# Fitting a nanobody to the helices of FlgB

How does a binder cover greasy side chains without stranding the polar groups between them? That is the problem posed by this site on FlgB, a flagellar basal body rod protein from a Planctomycetota bacterium. Its mostly helical surface mixes leucines and aromatic rings with amides and positive charges.

Target sequence: MDDPRLTVLTRLMDVAVQRQQVHAGNLANVNTPGYKARALAFNDAFNQALDEQGLDRALAVRPEVYEPLATPADPDGNDVSSEREVAALAKNKLLFDTYSQLARGKMRLLNTAMTAAPGG

Starting nanobody (VHH): QVQLQESGGGLVQAGGSLRLSCAASGSNFIIAVMGWYRQAPGKLRELVAAITIVGFTAYADSVKGRFTISRDNAKNTVYLQMNSLKAEDTAVYYCNAFTFSAFGLYEYWGQGTQVTVSS

The two are predicted to dock like this:
């Protein structure tokens, strides 16, 4: 009965929680001299493991924190862009909420399939 | 592979309106989030608006109240209605889609469409 898509959605929600913490940490350090913004890498490693080793190995992939060095640093060496971090938090929250609702929808769809067919 | 095709860019006078469209083609995936980013010359690409498959939205503060994102899930198409355009909205606008499927977790970008707002 375990749906591998539900398992993937649960893992993605866990990764989203970790990503939220990273971007919140960046914002907390927007005024810290020398601070470099961090990001969470997961998807490429997940995809590679899935393709080469299968789902069980992909689900075991651990997210990695890294410094993208993608934004210009100000004179004190800090490269946190508060606008970009707020946008990343908002997008990450939308992704978490989407995974949560899809996971609930799959649970409801399994329960409902005995009684009614949804559209589409 | 998902392919994204943008349309609707162009030149418009300040105060005017444009409607961008982006259609995603492909099969065997869920497009969890679609949206628009923009990049002005010499600036970093920034989020403009995003919409989830269930209809939740997020907007950059600079476009709230002026831009509206919407999505037709049956067509895998996202729209950006841009009203009250300002010179600062001049940029290349990129469609973005985030997918998951049995084959992985992917983010896709369109090639971009130019929006130019003359003052």

Every structure and binding effect here is computed rather than measured. Residues are numbered sequentially along each chain, without an antibody scheme.

At the start, the nanobody's CDR2 loop lies against target Leu94, Thr98 and Gln101, CDR1 meets target Leu95, and CDR3 reaches target Leu12, Phe46 and Lys91. A script makes each variant by substituting binder residues in the incumbent, the best design so far, which stays in place until beaten.

## CDR3 and its neighbouring loops

Problem: What does F98G+L105R do to the starting design?

Solution: Predicted affinity is far lower. Binder Phe98 originally rests on target Leu95 and Tyr99, and binder Leu105 sits among target Leu12, Phe42, Asn43 and Phe46. The variant has no reliable pose, but removing a ring and pushing a charge into a greasy patch could both be costly.

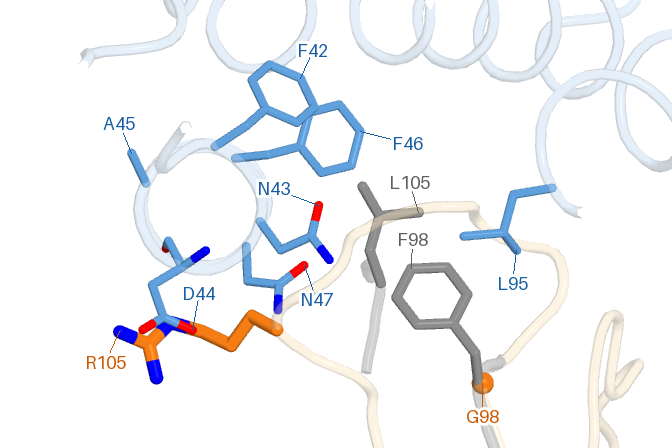
F98G+L105R laid onto the earlier pose near target Phe42, Phe46 and Leu95, with old side chains gray, new ones orange and target residues blue. The close-ups each come from a single predicted structure, whose polar contacts are dashed; the text counts only contacts that most of the models share.

Problem: How does A50S compare with the start?

Solution: It comes out behind in the prediction. Binder Ala50 only grazes target Leu94, and the serine version cannot be placed with confidence. A hydroxyl may be unwelcome beside that leucine.

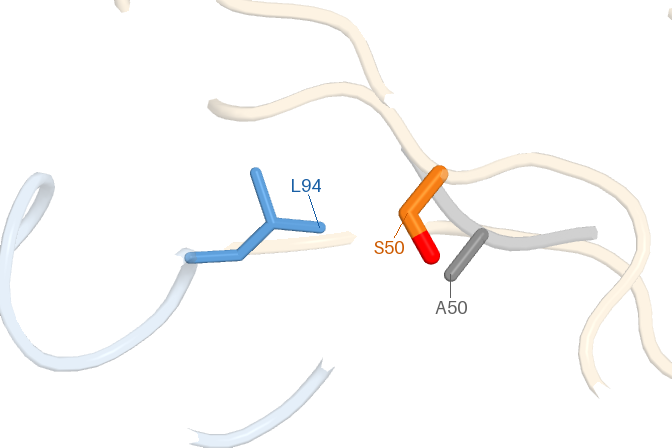
A50S beside target Leu94.

Problem: What about A32F+F103R+L105Y+E107W?

Solution: The combination is expected to hurt badly. It alters the binder's well-packed Leu105, removes the Glu107 salt bridge to target Lys91, and changes two lightly engaged positions. No dependable pose emerges, and no single substitution can be blamed.

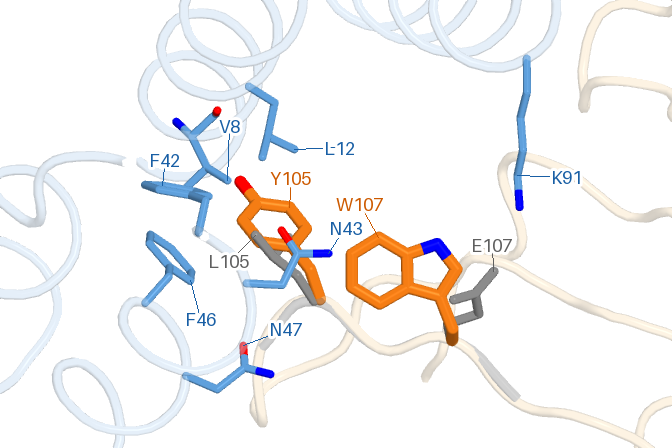
L105Y+E107W laid onto the earlier pose near target Leu12, Phe46 and Lys91.

## CDR2 along the helix

Problem: Does V54F help or hurt?

Solution: This variant is predicted to bind much more tightly and becomes the incumbent. Where binder Val54 meets only target Gln101, phenylalanine spans Thr98, Gln101, Leu102, Lys106 and Leu109. The larger ring probably buries surface that valine cannot reach. Binder Ile30 and Phe100 also gain target Ala113 and Leu110 respectively, while binder Phe56 eases off Gln101.

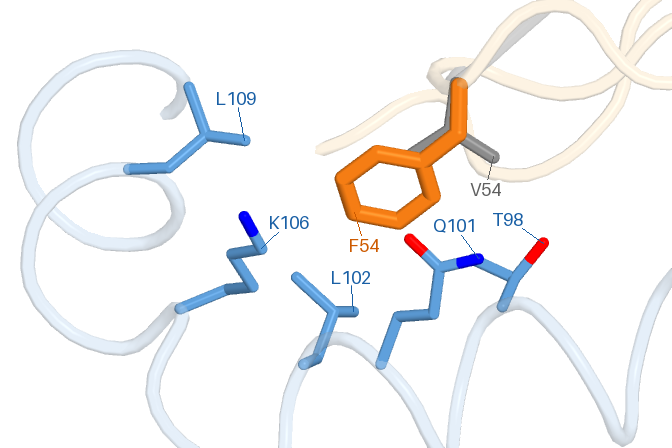
V54F with target Thr98, Gln101, Leu102, Lys106 and Leu109.

Problem: With Phe54 in the binder, how does T52Y+L105H fare?

Solution: It falls far behind in the prediction, without a trustworthy pose. Tyrosine may be too bulky where binder Thr52 meets target Leu94, and histidine may be too polar to replace binder Leu105.

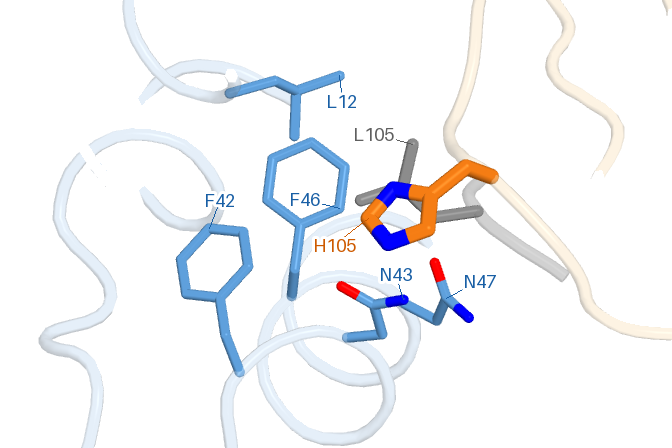
L105H laid onto the earlier pose near target Leu12, Phe42 and Phe46.

## The CDR1 rim

Problem: What follows from N28D?

Solution: Predicted affinity is about the same, so the incumbent stays. Binder Asn28 brushes target Met114, whereas aspartate has no lasting partner. Contacts with target Lys91, Leu109 and Ala113 also lapse, at no evident net cost.

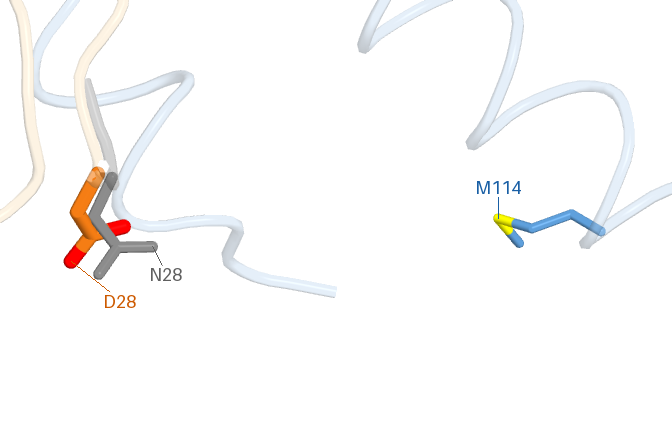
N28D near target Met114.

Problem: And S27I, one position earlier?

Solution: Much weaker binding is predicted. Binder Ser27 skims target Ala117, while isoleucine finds no steady contact. The nanobody shifts, with its Phe54 losing target Leu109 and its Phe100 trading target Val8 for Tyr99. These exchanges do not readily explain so large a drop.

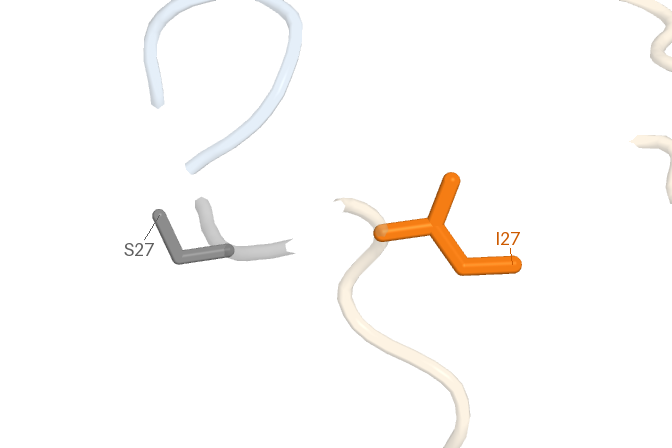
S27I, with the old binder laid onto the new pose and no target residue close enough to draw.

## CDR3 beside target Asn47

Problem: What is the effect of Y106T?

Solution: It is expected to hurt greatly. Binder Tyr106 lies against target Asn47, and the variant yields no convincing pose. Threonine keeps a hydroxyl but probably cannot replace the ring's broad surface.

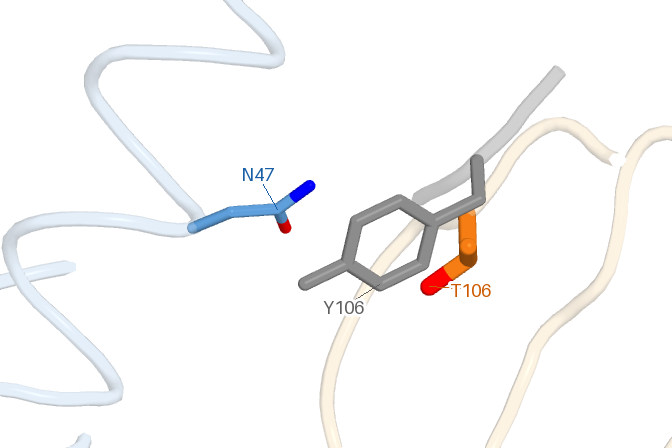
Y106T beside target Asn47.

Problem: Where does L105S land?

Solution: Behind the incumbent in the prediction. Serine keeps the contact with target Leu12 and the backbone hydrogen bond to Asn47, and adds hydrogen bonds to target Asn43 and Tyr99. However, the pose shifts and packing against target Phe42 and Phe46 disappears. The new bonds apparently do not repay the lost nonpolar burial.

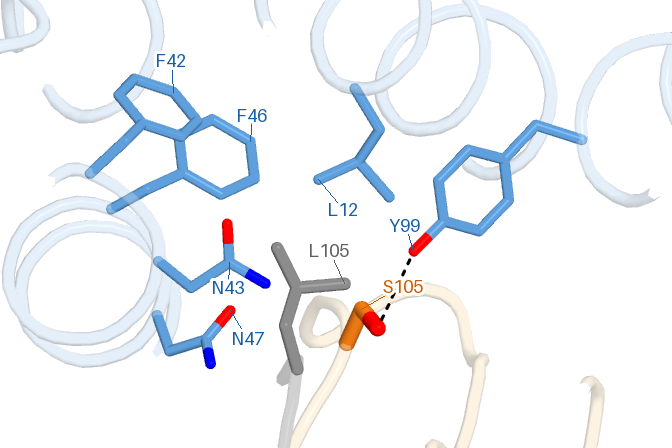
L105S among target Leu12, Phe42, Asn43, Phe46, Asn47 and Tyr99.

## Around target Leu94 and Gln101

Problem: How does G26Y+F54L perform?

Solution: Its predicted affinity is much lower. Binder Leu54 reaches only target Gln101, as valine did, and binder Tyr26 loses glycine's faint contacts around target Pro118. The pose also moves. This fits a need for the ring at position 54, although either substitution could contribute.

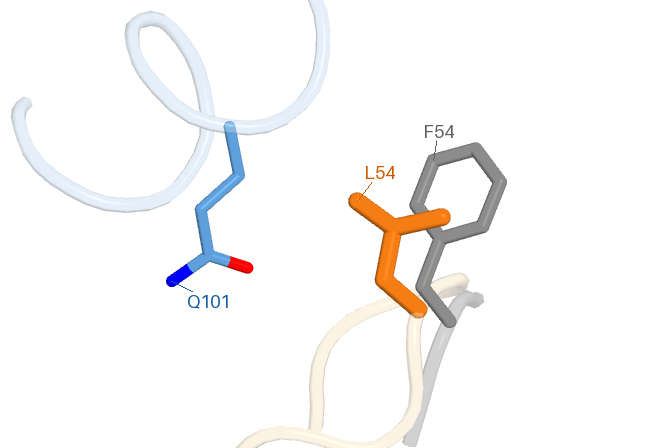
F54L near target Gln101, with the old binder laid onto the new pose.

Problem: What does A50S do now that the binder carries Phe54?

Solution: It comes out far behind in the prediction. Serine grazes target Leu94 just as alanine does, but binder Tyr37 and Arg45 lose their hydrogen bonds to target Lys91 and Arg84. The hydroxyl may disturb how the framework sits, since the local contact explains little.

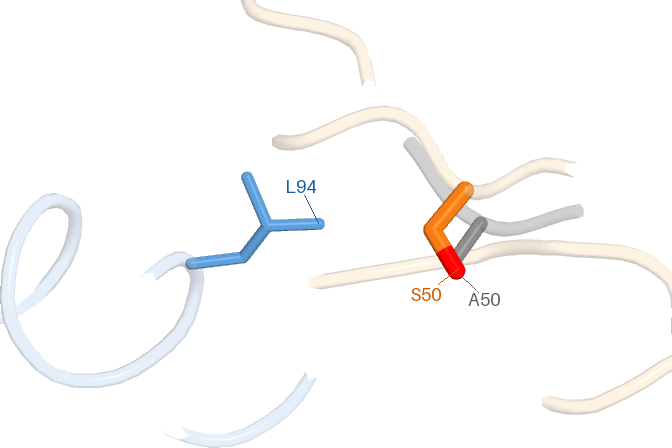
A50S next to target Leu94.

Problem: Which way does F56Y+Y106D move the prediction?

Solution: Toward far weaker predicted binding. Binder Tyr56 gains a hydrogen bond to target Gln101, but binder Asp106 hardly reaches target Asn47. Given Y106T, losing the ring at 106 is a plausible cause.

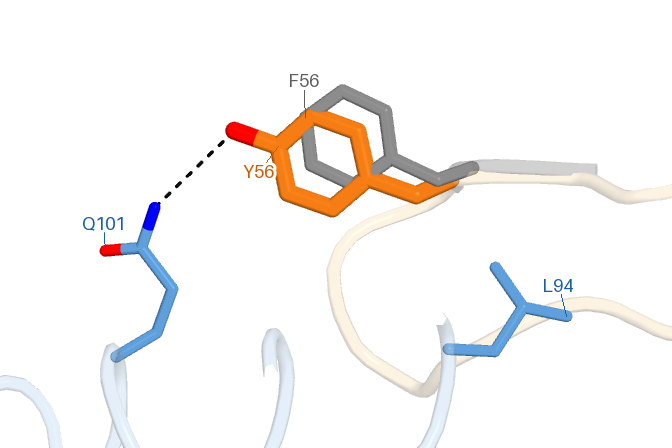
F56Y with target Leu94 and Gln101.

Problem: What happens with I30E+F56T+A58I+F98N?

Solution: Predicted affinity is higher, and all four substitutions enter the incumbent. In a shifted pose, binder position 30 leaves target Leu110, Ala113 and Met114 to form a salt bridge with Arg5. Binder Thr56 settles on target Leu94, and binder Ile58 extends alanine's Leu94 contact to Ala90 and Lys91. Binder Asn98 still touches target Leu95 and adds a hydrogen bond to Lys91. Pairing the target's positive charges plausibly helps, but the gain belongs to the set.

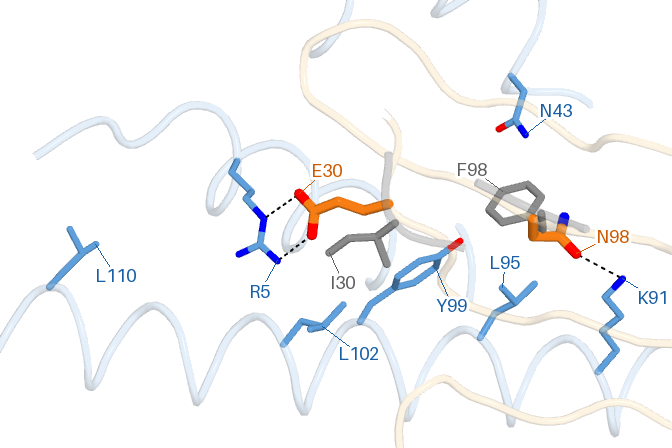
I30E+F98N with target residues including Arg5, Lys91, Leu95 and Leu110.

Problem: How does T52L+F54H compare with this incumbent?

Solution: It is predicted to bind far more weakly, and its placement is uncertain. Histidine is smaller and more polar than binder Phe54, which now covers target Thr98, Gln101 and Leu102. Leucine at binder position 52 might also crowd target Leu94.

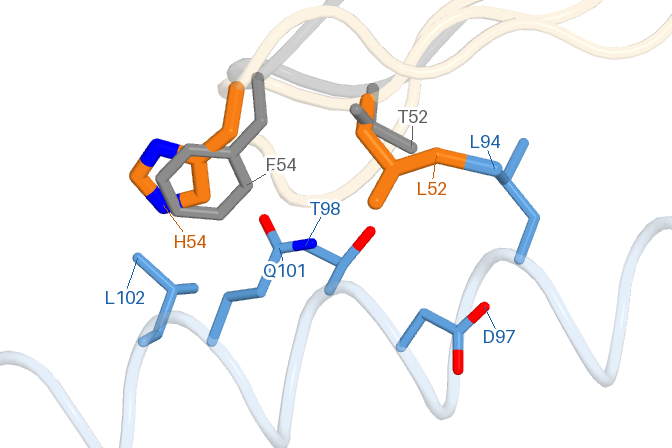
T52L+F54H near target Leu94, Thr98, Gln101 and Leu102.

## The loops facing target Thr98 and Leu50

Problem: What comes of A32L?

Solution: The variant comes out ahead in the prediction and takes over as incumbent. Binder Ala32 scarcely reaches the helix, whereas leucine nestles against target Thr98, Tyr99 and Leu102, probably filling spare room. Binder Ile53 and Phe100 give up target Leu102, and Phe100 regains target Val8.

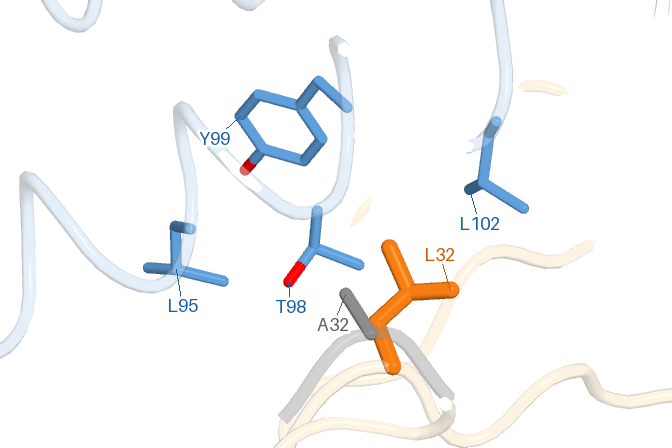
A32L with target Leu95, Thr98, Tyr99 and Leu102.

Problem: Is L32K+G104S a gain or a loss?

Solution: The pair is expected to hurt. Binder Lys32 keeps target Leu102 but loses Thr98 and Tyr99, and its charge sits near target Arg5, where repulsion is likely. Binder Ser104 loses glycine's light touch on target Phe46, which may also matter.

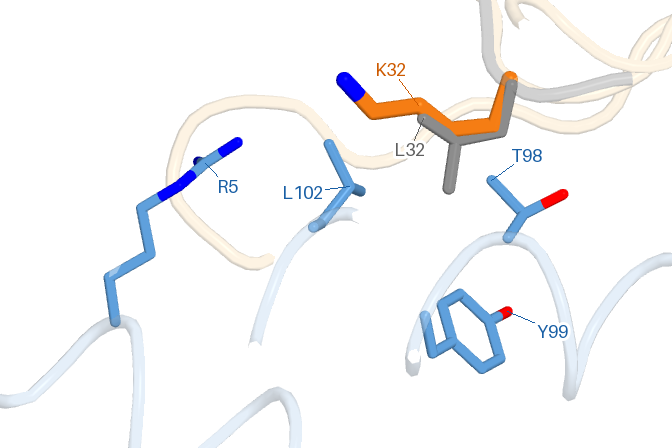
L32K with target Arg5, Thr98, Tyr99 and Leu102.

Problem: What does T52N+F103D change?

Solution: Tighter binding is predicted, and both substitutions are kept. Binder Asn52 retains threonine's contact with target Leu94 and adds packing and a hydrogen bond at Thr98. Binder Asp103 surrenders the ring's packing against target Pro4, Arg5, Val8 and Leu50, merely brushing the last, while binder Glu107 regains its salt bridge to target Lys91. The polar gains may outweigh the lost packing, though neither substitution is tested alone.

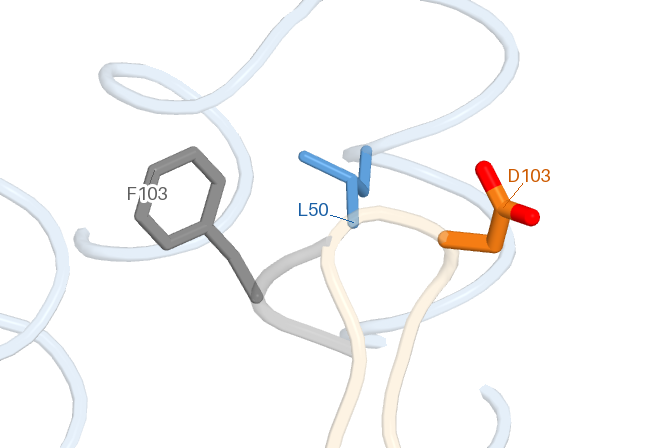
F103D near target Leu50, with the old binder laid onto the new pose.

## The whole interface

This last variant is the best overall. It carries I30E+A32L+T52N+V54F+F56T+A58I+F98N+F103D, and its predicted affinity is far higher than that of the start, with a confidently modelled interface.

Final sequence: QVQLQESGGGLVQAGGSLRLSCAASGSNFEILVMGWYRQAPGKLRELVAAINIFGTTIYADSVKGRFTISRDNAKNTVYLQMNSLKAEDTAVYYCNANTFSADGLYEYWGQGTQVTVSS

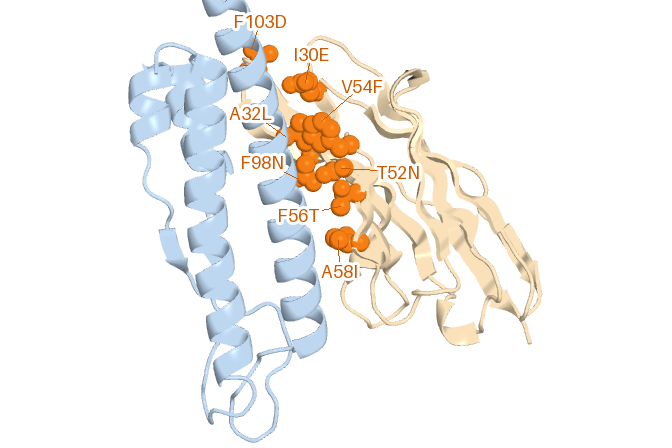
The final complex, with the target pale blue, the binder pale orange and side chains that differ from the start as orange spheres.

Against FlgB, the predictions favor nonpolar side chains large enough to reach the helices. The clearest cases are binder Phe54, over target Thr98, Gln101 and Leu102, and binder Leu32, against target Thr98, Tyr99 and Leu102. In CDR3, they favor keeping Leu105 beside target Leu12 and Phe46, and the Tyr106 ring on target Asn47. Binder Phe100, never varied, covers target Val8, Leu9 and Leu12.

Around this packing, the favored design supplies polar partners: Glu30 for target Arg5, Asn52 for target Thr98, and Tyr37, Asn96, Asn98 and Glu107 for target Lys91. Its Thr56 and Ile58 cover target Leu94. None of these positions is tested singly, so their individual worth is less certain.

The predictions argue against small polar replacements at binder positions 105 and 106, serine at 50 and isoleucine at 27. Combined variants also suggest avoiding leucine or histidine at 54, bulky hydrophobic groups at 52, and a positive charge at 32, close to target Arg5.